# Minibinder design against a DUF4359 domain-containing protein

The target is a DUF4359 domain-containing protein from Bacteroidota.

Target sequence: MKNFFTLILLIGMGLPVWAQNQSSISYKANDSVMVTAILRHLQENPVDSIQARVMKQQFYQKLNKSHARILSWNVVMGIGQIITLRFKPEYTREVNQVFESGAWGGFKTEFYPSYDFLPIYPVMLEKEKKLNK

Starting binder: MSPQQKVVKNLKEQLKSIQKSLQKMLKKLKKGKKPSPSFVDHFYMLKEMFFLIRLQLSYLDDIDEVKGIKSKVLKKLEKEIKEVEKEINK

Predicted starting complex, target first:
Amino acid sequence: MKNFFTLILLIGMGLPVWAQNQSSISYKANDSVMVTAILRHLQENPVDSIQARVMKQQFYQKLNKSHARILSWNVVMGIGQIITLRFKPEYTREVNQVFESGAWGGFKTEFYPSYDFLPIYPVMLEKEKKLNK
Amino acid sequence: MSPQQKVVKNLKEQLKSIQKSLQKMLKKLKKGKKPSPSFVDHFYMLKEMFFLIRLQLSYLDDIDEVKGIKSKVLKKLEKEIKEVEKEINK
């Protein structure tokens, strides 16, 4: 009788690689800032051309290797792609260059400093209730 | 520690990180190097990040630590931002 099902339990309960990276990034992210990247679809370019160009420029690999943590990536009808990033302020130039070298020609790219309002929302809700009493 | 207290702690660390970057930028500018467009863009991103942090602190002003951050860290950073901006536009 081989007890490999004990090893299978350990393997089966193993965390995905992205979950382990998320934990490491979260631990080191207390001094990181949030930035929102907007990738606007250039109307004159077919979708297949845009994807081919972005992949030839290795945009996804460049972003993955950067010091930016991807928090969300939403494709929004009528706007384009909205990517929420966190990184330390010292990497602002590096992250900007990832988008310039990887996404330009396929998308028009914009960066906006941003912040997470979700933990602030309950505070503002309670303040609002007090004003309207 | 409440979620709001954690946010304030993180905002303080973000301010310190921005300050470190600004101090490095100021040292380069005082050596007489003309700032590149990329350097200028980086500075204005840091300035915008700072203003958004200041705004978040204003919403969280009931948290005990916020008053100390406003009186020391924010005031110093406002002066440092103005100093770097003056050197860029020289």

All structures and binding outcomes here are computer predictions, not measurements.

## The Asn30 loop and the surface around Pro89

The first design combines Glu13Leu and Ile18Phe in binder helix 1, where Glu13 touches target Asn30 and Asp31, and Ile18 meets target Pro89. Predicted binding is essentially unaltered. Leu13 adds target Ala29 and Phe18 adds Val33, but binder His42 loses its hydrogen bond to the Pro89 backbone, so gains and losses may cancel. The starting binder remains the current lead.

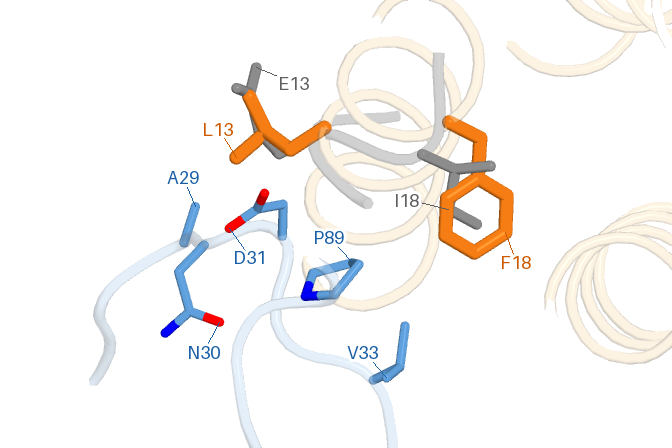
Glu13Leu and Ile18Phe near target Asn30, Asp31, Val33 and Pro89, with old side chains gray, new ones orange and target residues blue. Throughout, dashed lines are the polar contacts of just the one model drawn; the text follows the consensus of the predictions, so the two can differ.

Glu13Thr comes next, with Leu52Ala in helix 2, where the leucine lies against target Pro113, Ser114 and Tyr115. The modelled target is engaged about as well as by the current lead. Thr13 keeps the glutamate's partners, while Ala52 retains only Tyr115. Neither the charge at 13 nor the full leucine at 52 seems essential here.

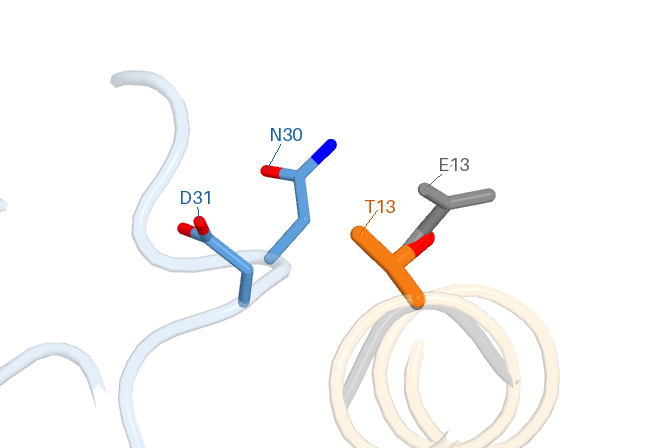
Glu13Thr beside target Asn30 and Asp31.

Ile18Phe returns with Leu60Tyr, which replaces a helix 2 leucine resting on target Ile120 and Val123. The predicted consequence is a large loss, and no reliable complex emerges. Since Phe18 is tolerated in the first design, suspicion falls on the tyrosine, which may be too bulky for this aliphatic patch.

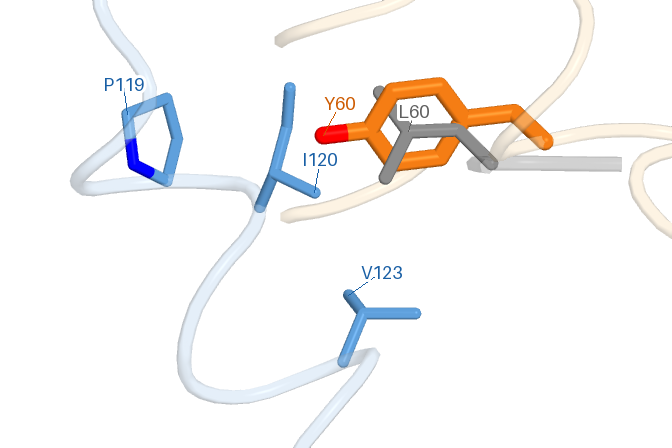
Leu60Tyr near target Pro119, Ile120 and Val123.

Ser38Gly and Met45Thr alter helix 2, where Ser38 hydrogen-bonds to target Arg93 and Met45 spans target Val35, Thr92, Phe111 and Pro113. This variant's engagement likely remains steady. Gly38 only grazes Arg93 and Thr45 reaches just Thr92, suggesting that the lost contacts contribute less than their extent implies.

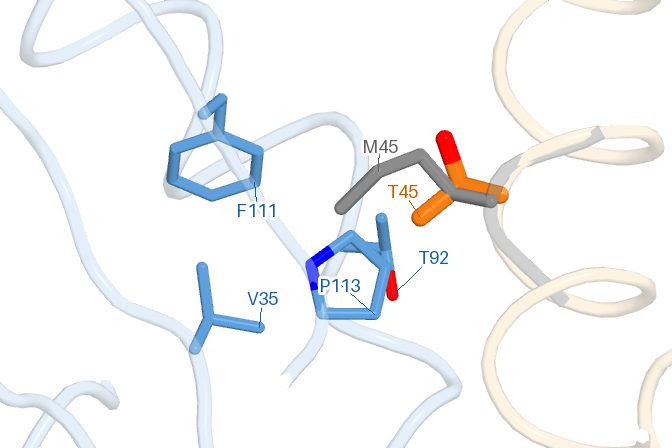
Met45Thr with target Val35, Thr92, Phe111 and Pro113.

Gln14Tyr and Ser21Glu both fall in helix 1. Gln14 lies along target Asp31, Ser32 and Val33, hydrogen-bonding to the Ser32 backbone, while Ser21 skims target Pro89 and Glu90. With both in place, predicted binding falls sharply and the binder's placement becomes uncertain. A rigid ring may fit the loop poorly, or Glu21 may repel Glu90.

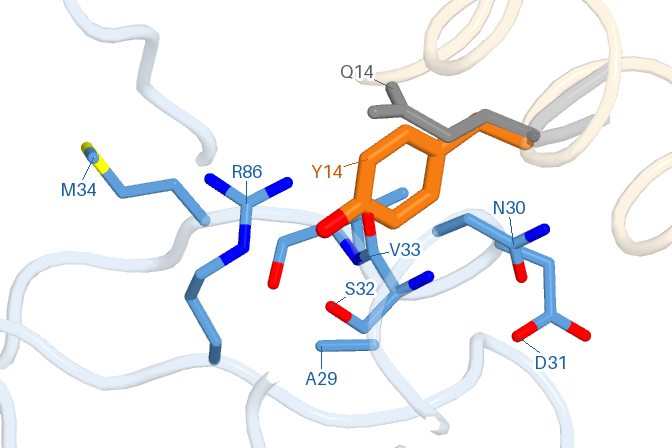
Gln14Tyr, laid onto the earlier design's pose, near target Asp31, Ser32, Val33 and Arg86.

## Helix 2 along Tyr115

Leu52Met replaces the leucine over target Pro113 to Tyr115, and Gln56Tyr replaces a glutamine touching target Tyr115 and Ile120. The pair is predicted to be neutral for binding. Both new residues keep the old partners, and Tyr56 adds a hydrogen bond to the target's Asp116 backbone. Contacts lost along helix 1 may offset it.

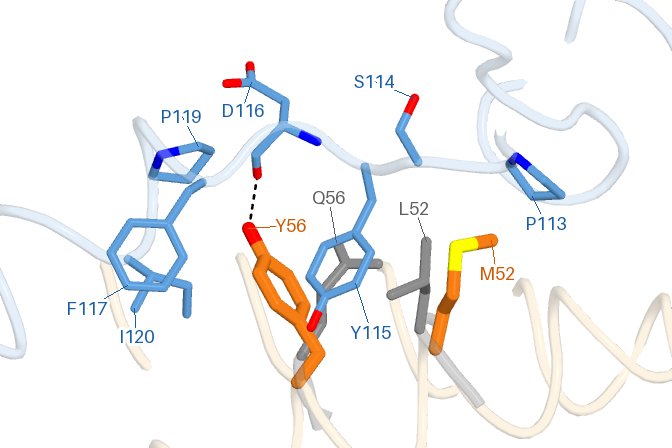
Gln56Tyr and Leu52Met along target Pro113 to Ile120.

Leu55Ile changes a helix 2 contact with target Tyr115, and Lys82Glu changes a helix 3 residue with no lasting target contact. Together they produce tighter predicted binding, and this design becomes the current lead. Ile55 only brushes Tyr115 and Glu82 stays clear of the target, although binder Asn10 gains a hydrogen bond to the target's Asn30 backbone. The contacts at the replaced positions do not explain the gain.

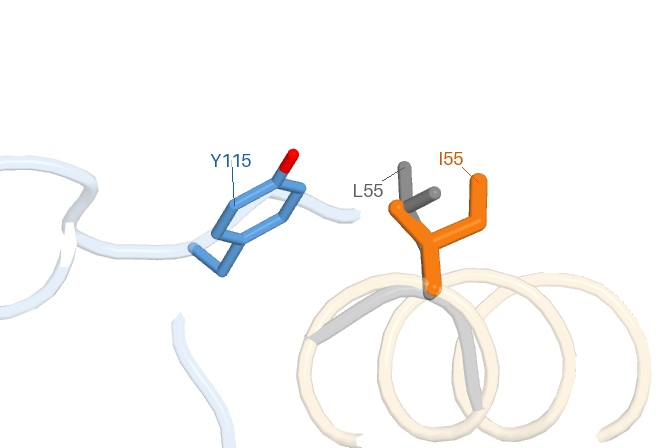
Leu55Ile next to target Tyr115.

Glu13Arg reverses a charge beside target Asp31, while Leu52Glu puts one where leucine covers target Pro113 to Tyr115. The target is predicted to be engaged far worse than by the current lead, with no dependable binding arrangement. Pressing a carboxylate against proline and tyrosine rings probably costs it hydration, though Arg13 could also contribute.

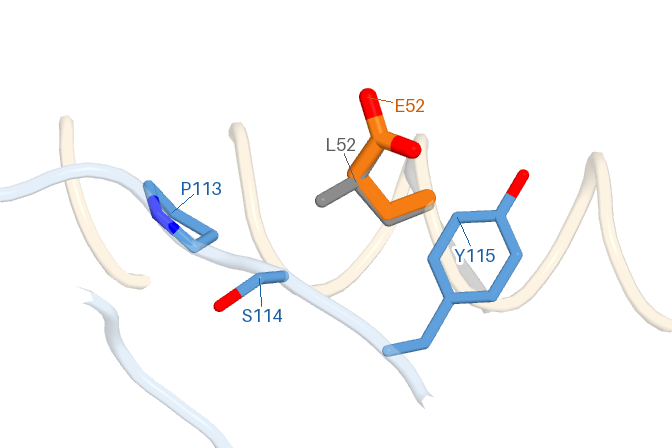
Leu52Glu with target Pro113, Ser114 and Tyr115.

## The two ends of the binding helices

Asn10Leu replaces a residue that touches target Ala29 and hydrogen-bonds to Asn30. Tyr59Ile, late in helix 2, replaces a ring against target Phe117, Ile120 and Met124. The computed result is no real difference. Leu10 stays against the loop without the hydrogen bond. Ile59 loses Phe117 but keeps the other partners and its backbone hydrogen bond to target Lys127, so a smaller hydrophobic residue may suffice.

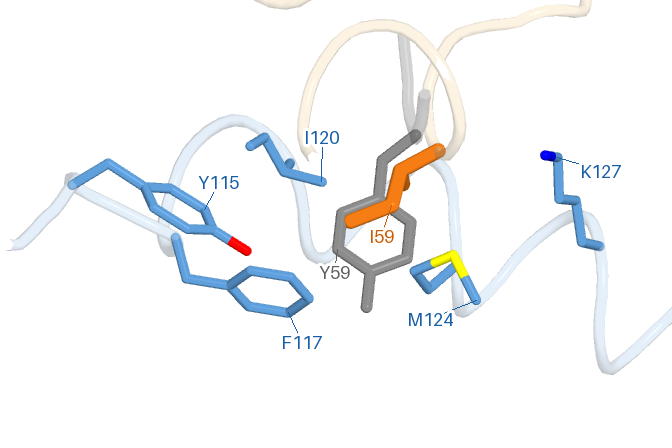
Tyr59Ile with target Phe117, Ile120, Met124 and Lys127.

Gln4Ile, early in helix 1, replaces a residue that touches target Val123 and hydrogen-bonds to the Pro119 backbone. It accompanies Met45Tyr, at the methionine among target Val35, Thr92, Phe111 and Pro113. Engagement likely fades greatly, and no trustworthy complex is obtained. The preceding design loses the Gln4 hydrogen bond without evident cost, so crowding by Tyr45 is the likelier cause.

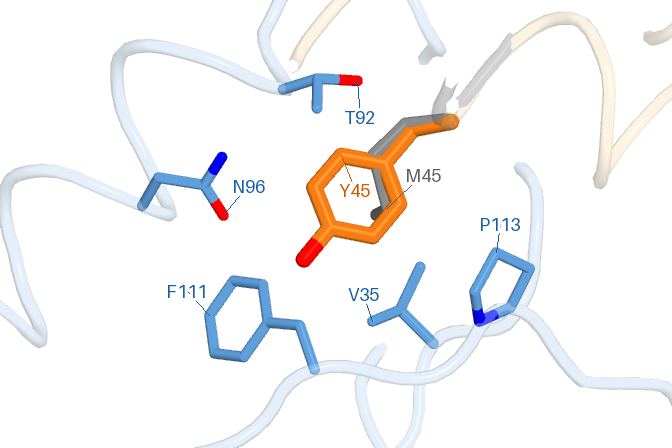
Met45Tyr, laid onto the earlier design's pose, among target Val35, Thr92, Phe111 and Pro113.

Leu52Trp and Leu60Tyr enlarge the leucines touching target Pro113 to Tyr115 and target Val123, respectively. With these in place, predicted binding drops steeply. Trp52 keeps only Tyr115, Tyr60 moves to Ile120, and binder Tyr59 loses its hydrogen bond to target Lys127. The larger rings may keep helix 2 from seating closely, consistent with the earlier Tyr60 design.

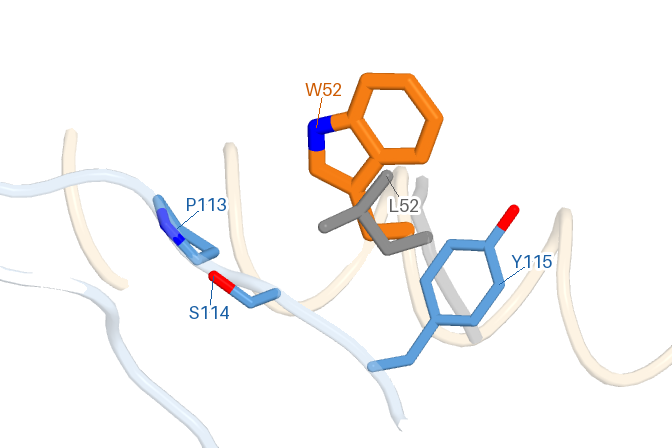
Leu52Trp with target Pro113, Ser114 and Tyr115.

## The Ala29 to Ser32 loop and the helix 2 face

Gln14Arg replaces the glutamine lying along target Asp31 to Val33 and bonded to the Ser32 backbone. Pro37Gly replaces a helix 2 proline with no consistent target contact. The pair is predicted to be beneficial, and the design becomes the current lead, carrying Ile55 and Glu82 forward.

The binder shifts on the target. Arg14 touches target Asn30 and hydrogen-bonds to the backbones of Ala29 and Ser32, despite the like charge of target Arg86 nearby. Gly37 grazes target Arg93, which now forms a salt bridge with binder Asp41. Arginine's reach and hydrogen-bond donors plausibly suit the loop's carbonyls, while glycine may let helix 2 settle differently. Neither replacement is tested alone.

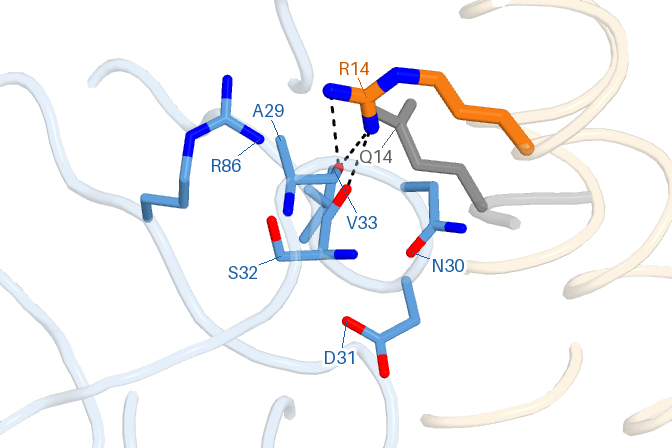
Gln14Arg with target Ala29 to Val33 and Arg86.

Arg14His changes the arginine bonded to target Ala29 and Ser32, and Ile55Met changes the isoleucine now resting against target Tyr115. They produce weaker predicted binding. His14 keeps the backbone hydrogen bonds but loses its other contact with Ala29. Met55 still meets Tyr115, though binder Tyr59 loses a hydrogen bond to that residue. A looser fit at either site could be responsible.

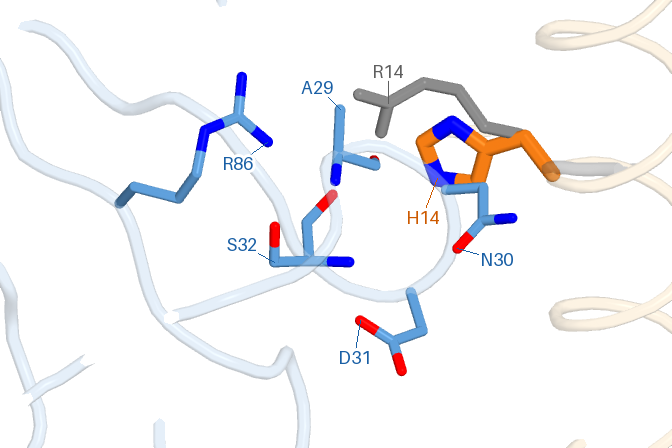
Arg14His with target Ala29, Asn30, Ser32 and Arg86.

Arg14Gln restores the original residue at the arginine's site on target Ala29 and Ser32, while Leu52Thr shortens the side chain over target Pro113 to Tyr115. The modelled target is engaged much worse than by the current lead. The binder shifts, Gln14 resumes its old contacts, and Thr52 loses Ser114. The salt bridge from binder Asp41 to target Arg93 disappears although Gly37 remains. This suggests that Arg14 helps hold the lead's orientation, but polar, branched Thr52 may share the blame.

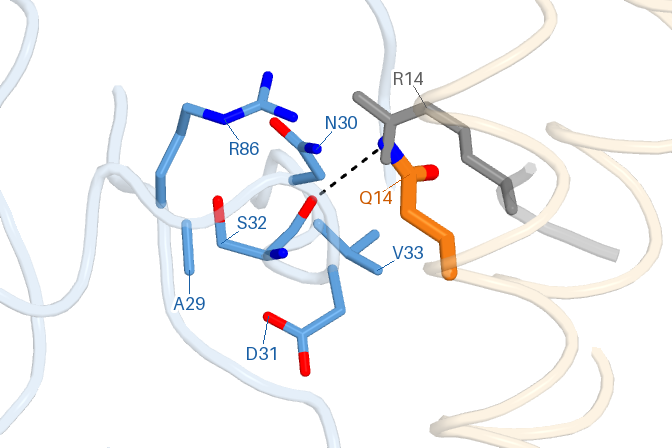
Arg14Gln with target Ala29 to Val33 and Arg86.

Leu46Met and Gln56Phe replace helix 2 residues that touch target Pro89 and target Tyr115 and Ile120, respectively. The predicted consequence is a large loss. Met46 keeps Pro89 and Phe56 adds Phe117, but binder Arg14 gives up its Ser32 hydrogen bond and engages target Tyr115. The extra aromatic contact may come at the expense of the loop interaction. Size alone is a doubtful explanation, since Tyr56 is tolerated in an earlier background.

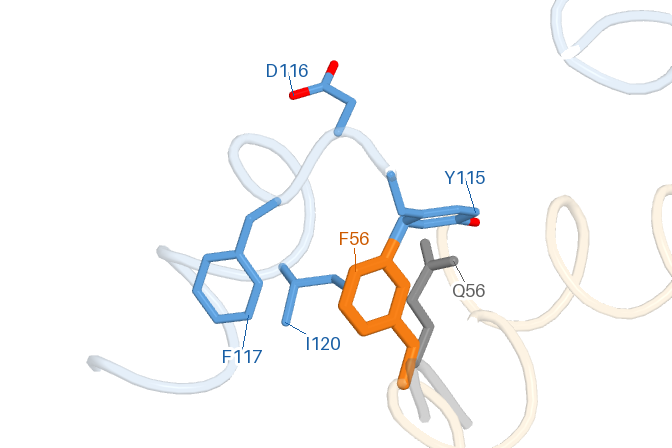
Gln56Phe with target Tyr115, Phe117 and Ile120.

Glu13Thr and Arg14Leu replace the glutamate touching target Asn30 and the arginine bonded to target Ala29 and Ser32. Engagement likely weakens greatly, with no credible placement of the binder. Thr13 is tolerated earlier, which points toward Leu14, whose side chain cannot hydrogen-bond to the loop.

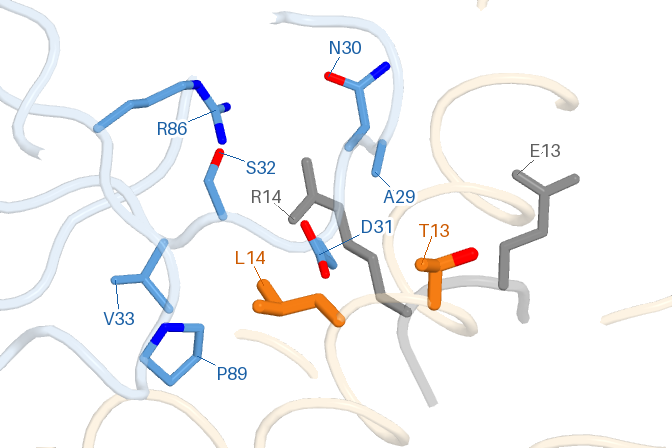
Arg14Leu and Glu13Thr near target Ala29 to Val33, Arg86 and Pro89.

## The binder and its interface

The best design carries Gln14Arg, Pro37Gly, Leu55Ile and Lys82Glu. It is predicted to bind far better than the starting binder, and its interface is modelled with confidence.

Final sequence: MSPQQKVVKNLKERLKSIQKSLQKMLKKLKKGKKPSGSFVDHFYMLKEMFFLIRIQLSYLDDIDEVKGIKSKVLKKLEKEIEEVEKEINK

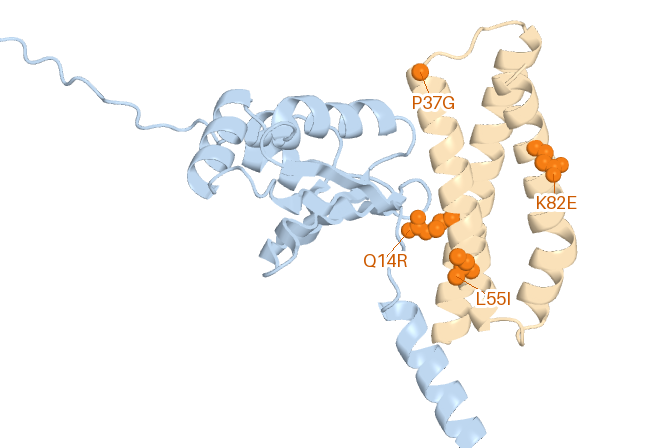
The final complex, with the target pale blue, the binder pale orange and side chains that differ from the start as orange spheres.

## What the target wants

The predictions favor a long hydrogen-bond donor at binder position 14, with arginine reaching the backbone of target Ala29 and Ser32. Designs with tyrosine or leucine there fare much worse. Acidic binder residues flank the interface, with Asp41 pairing with target Arg93 and Asp62 with target Lys127.

Between them, the predictions favor moderately sized, mostly nonpolar side chains on helix 2. Binder Met45, Leu46 and Met49 cover the surface around target Val33 and Pro89. Binder Leu52, Ile55 and Gln56 meet target Tyr115, and binder Tyr59 extends to target Phe117, Ile120 and Met124.

Smaller residues at 45, 52 and 59 can be tolerated, as can leucine or threonine at 13. The predictions discourage tyrosine at 45 or 60, phenylalanine at 56, and tryptophan, glutamate or threonine at 52. Because every replacement comes in a pair, each preference is an inference. Overall, the predictions favor preserving the loop hydrogen bonds and the close fit of helix 2 over adding bulk.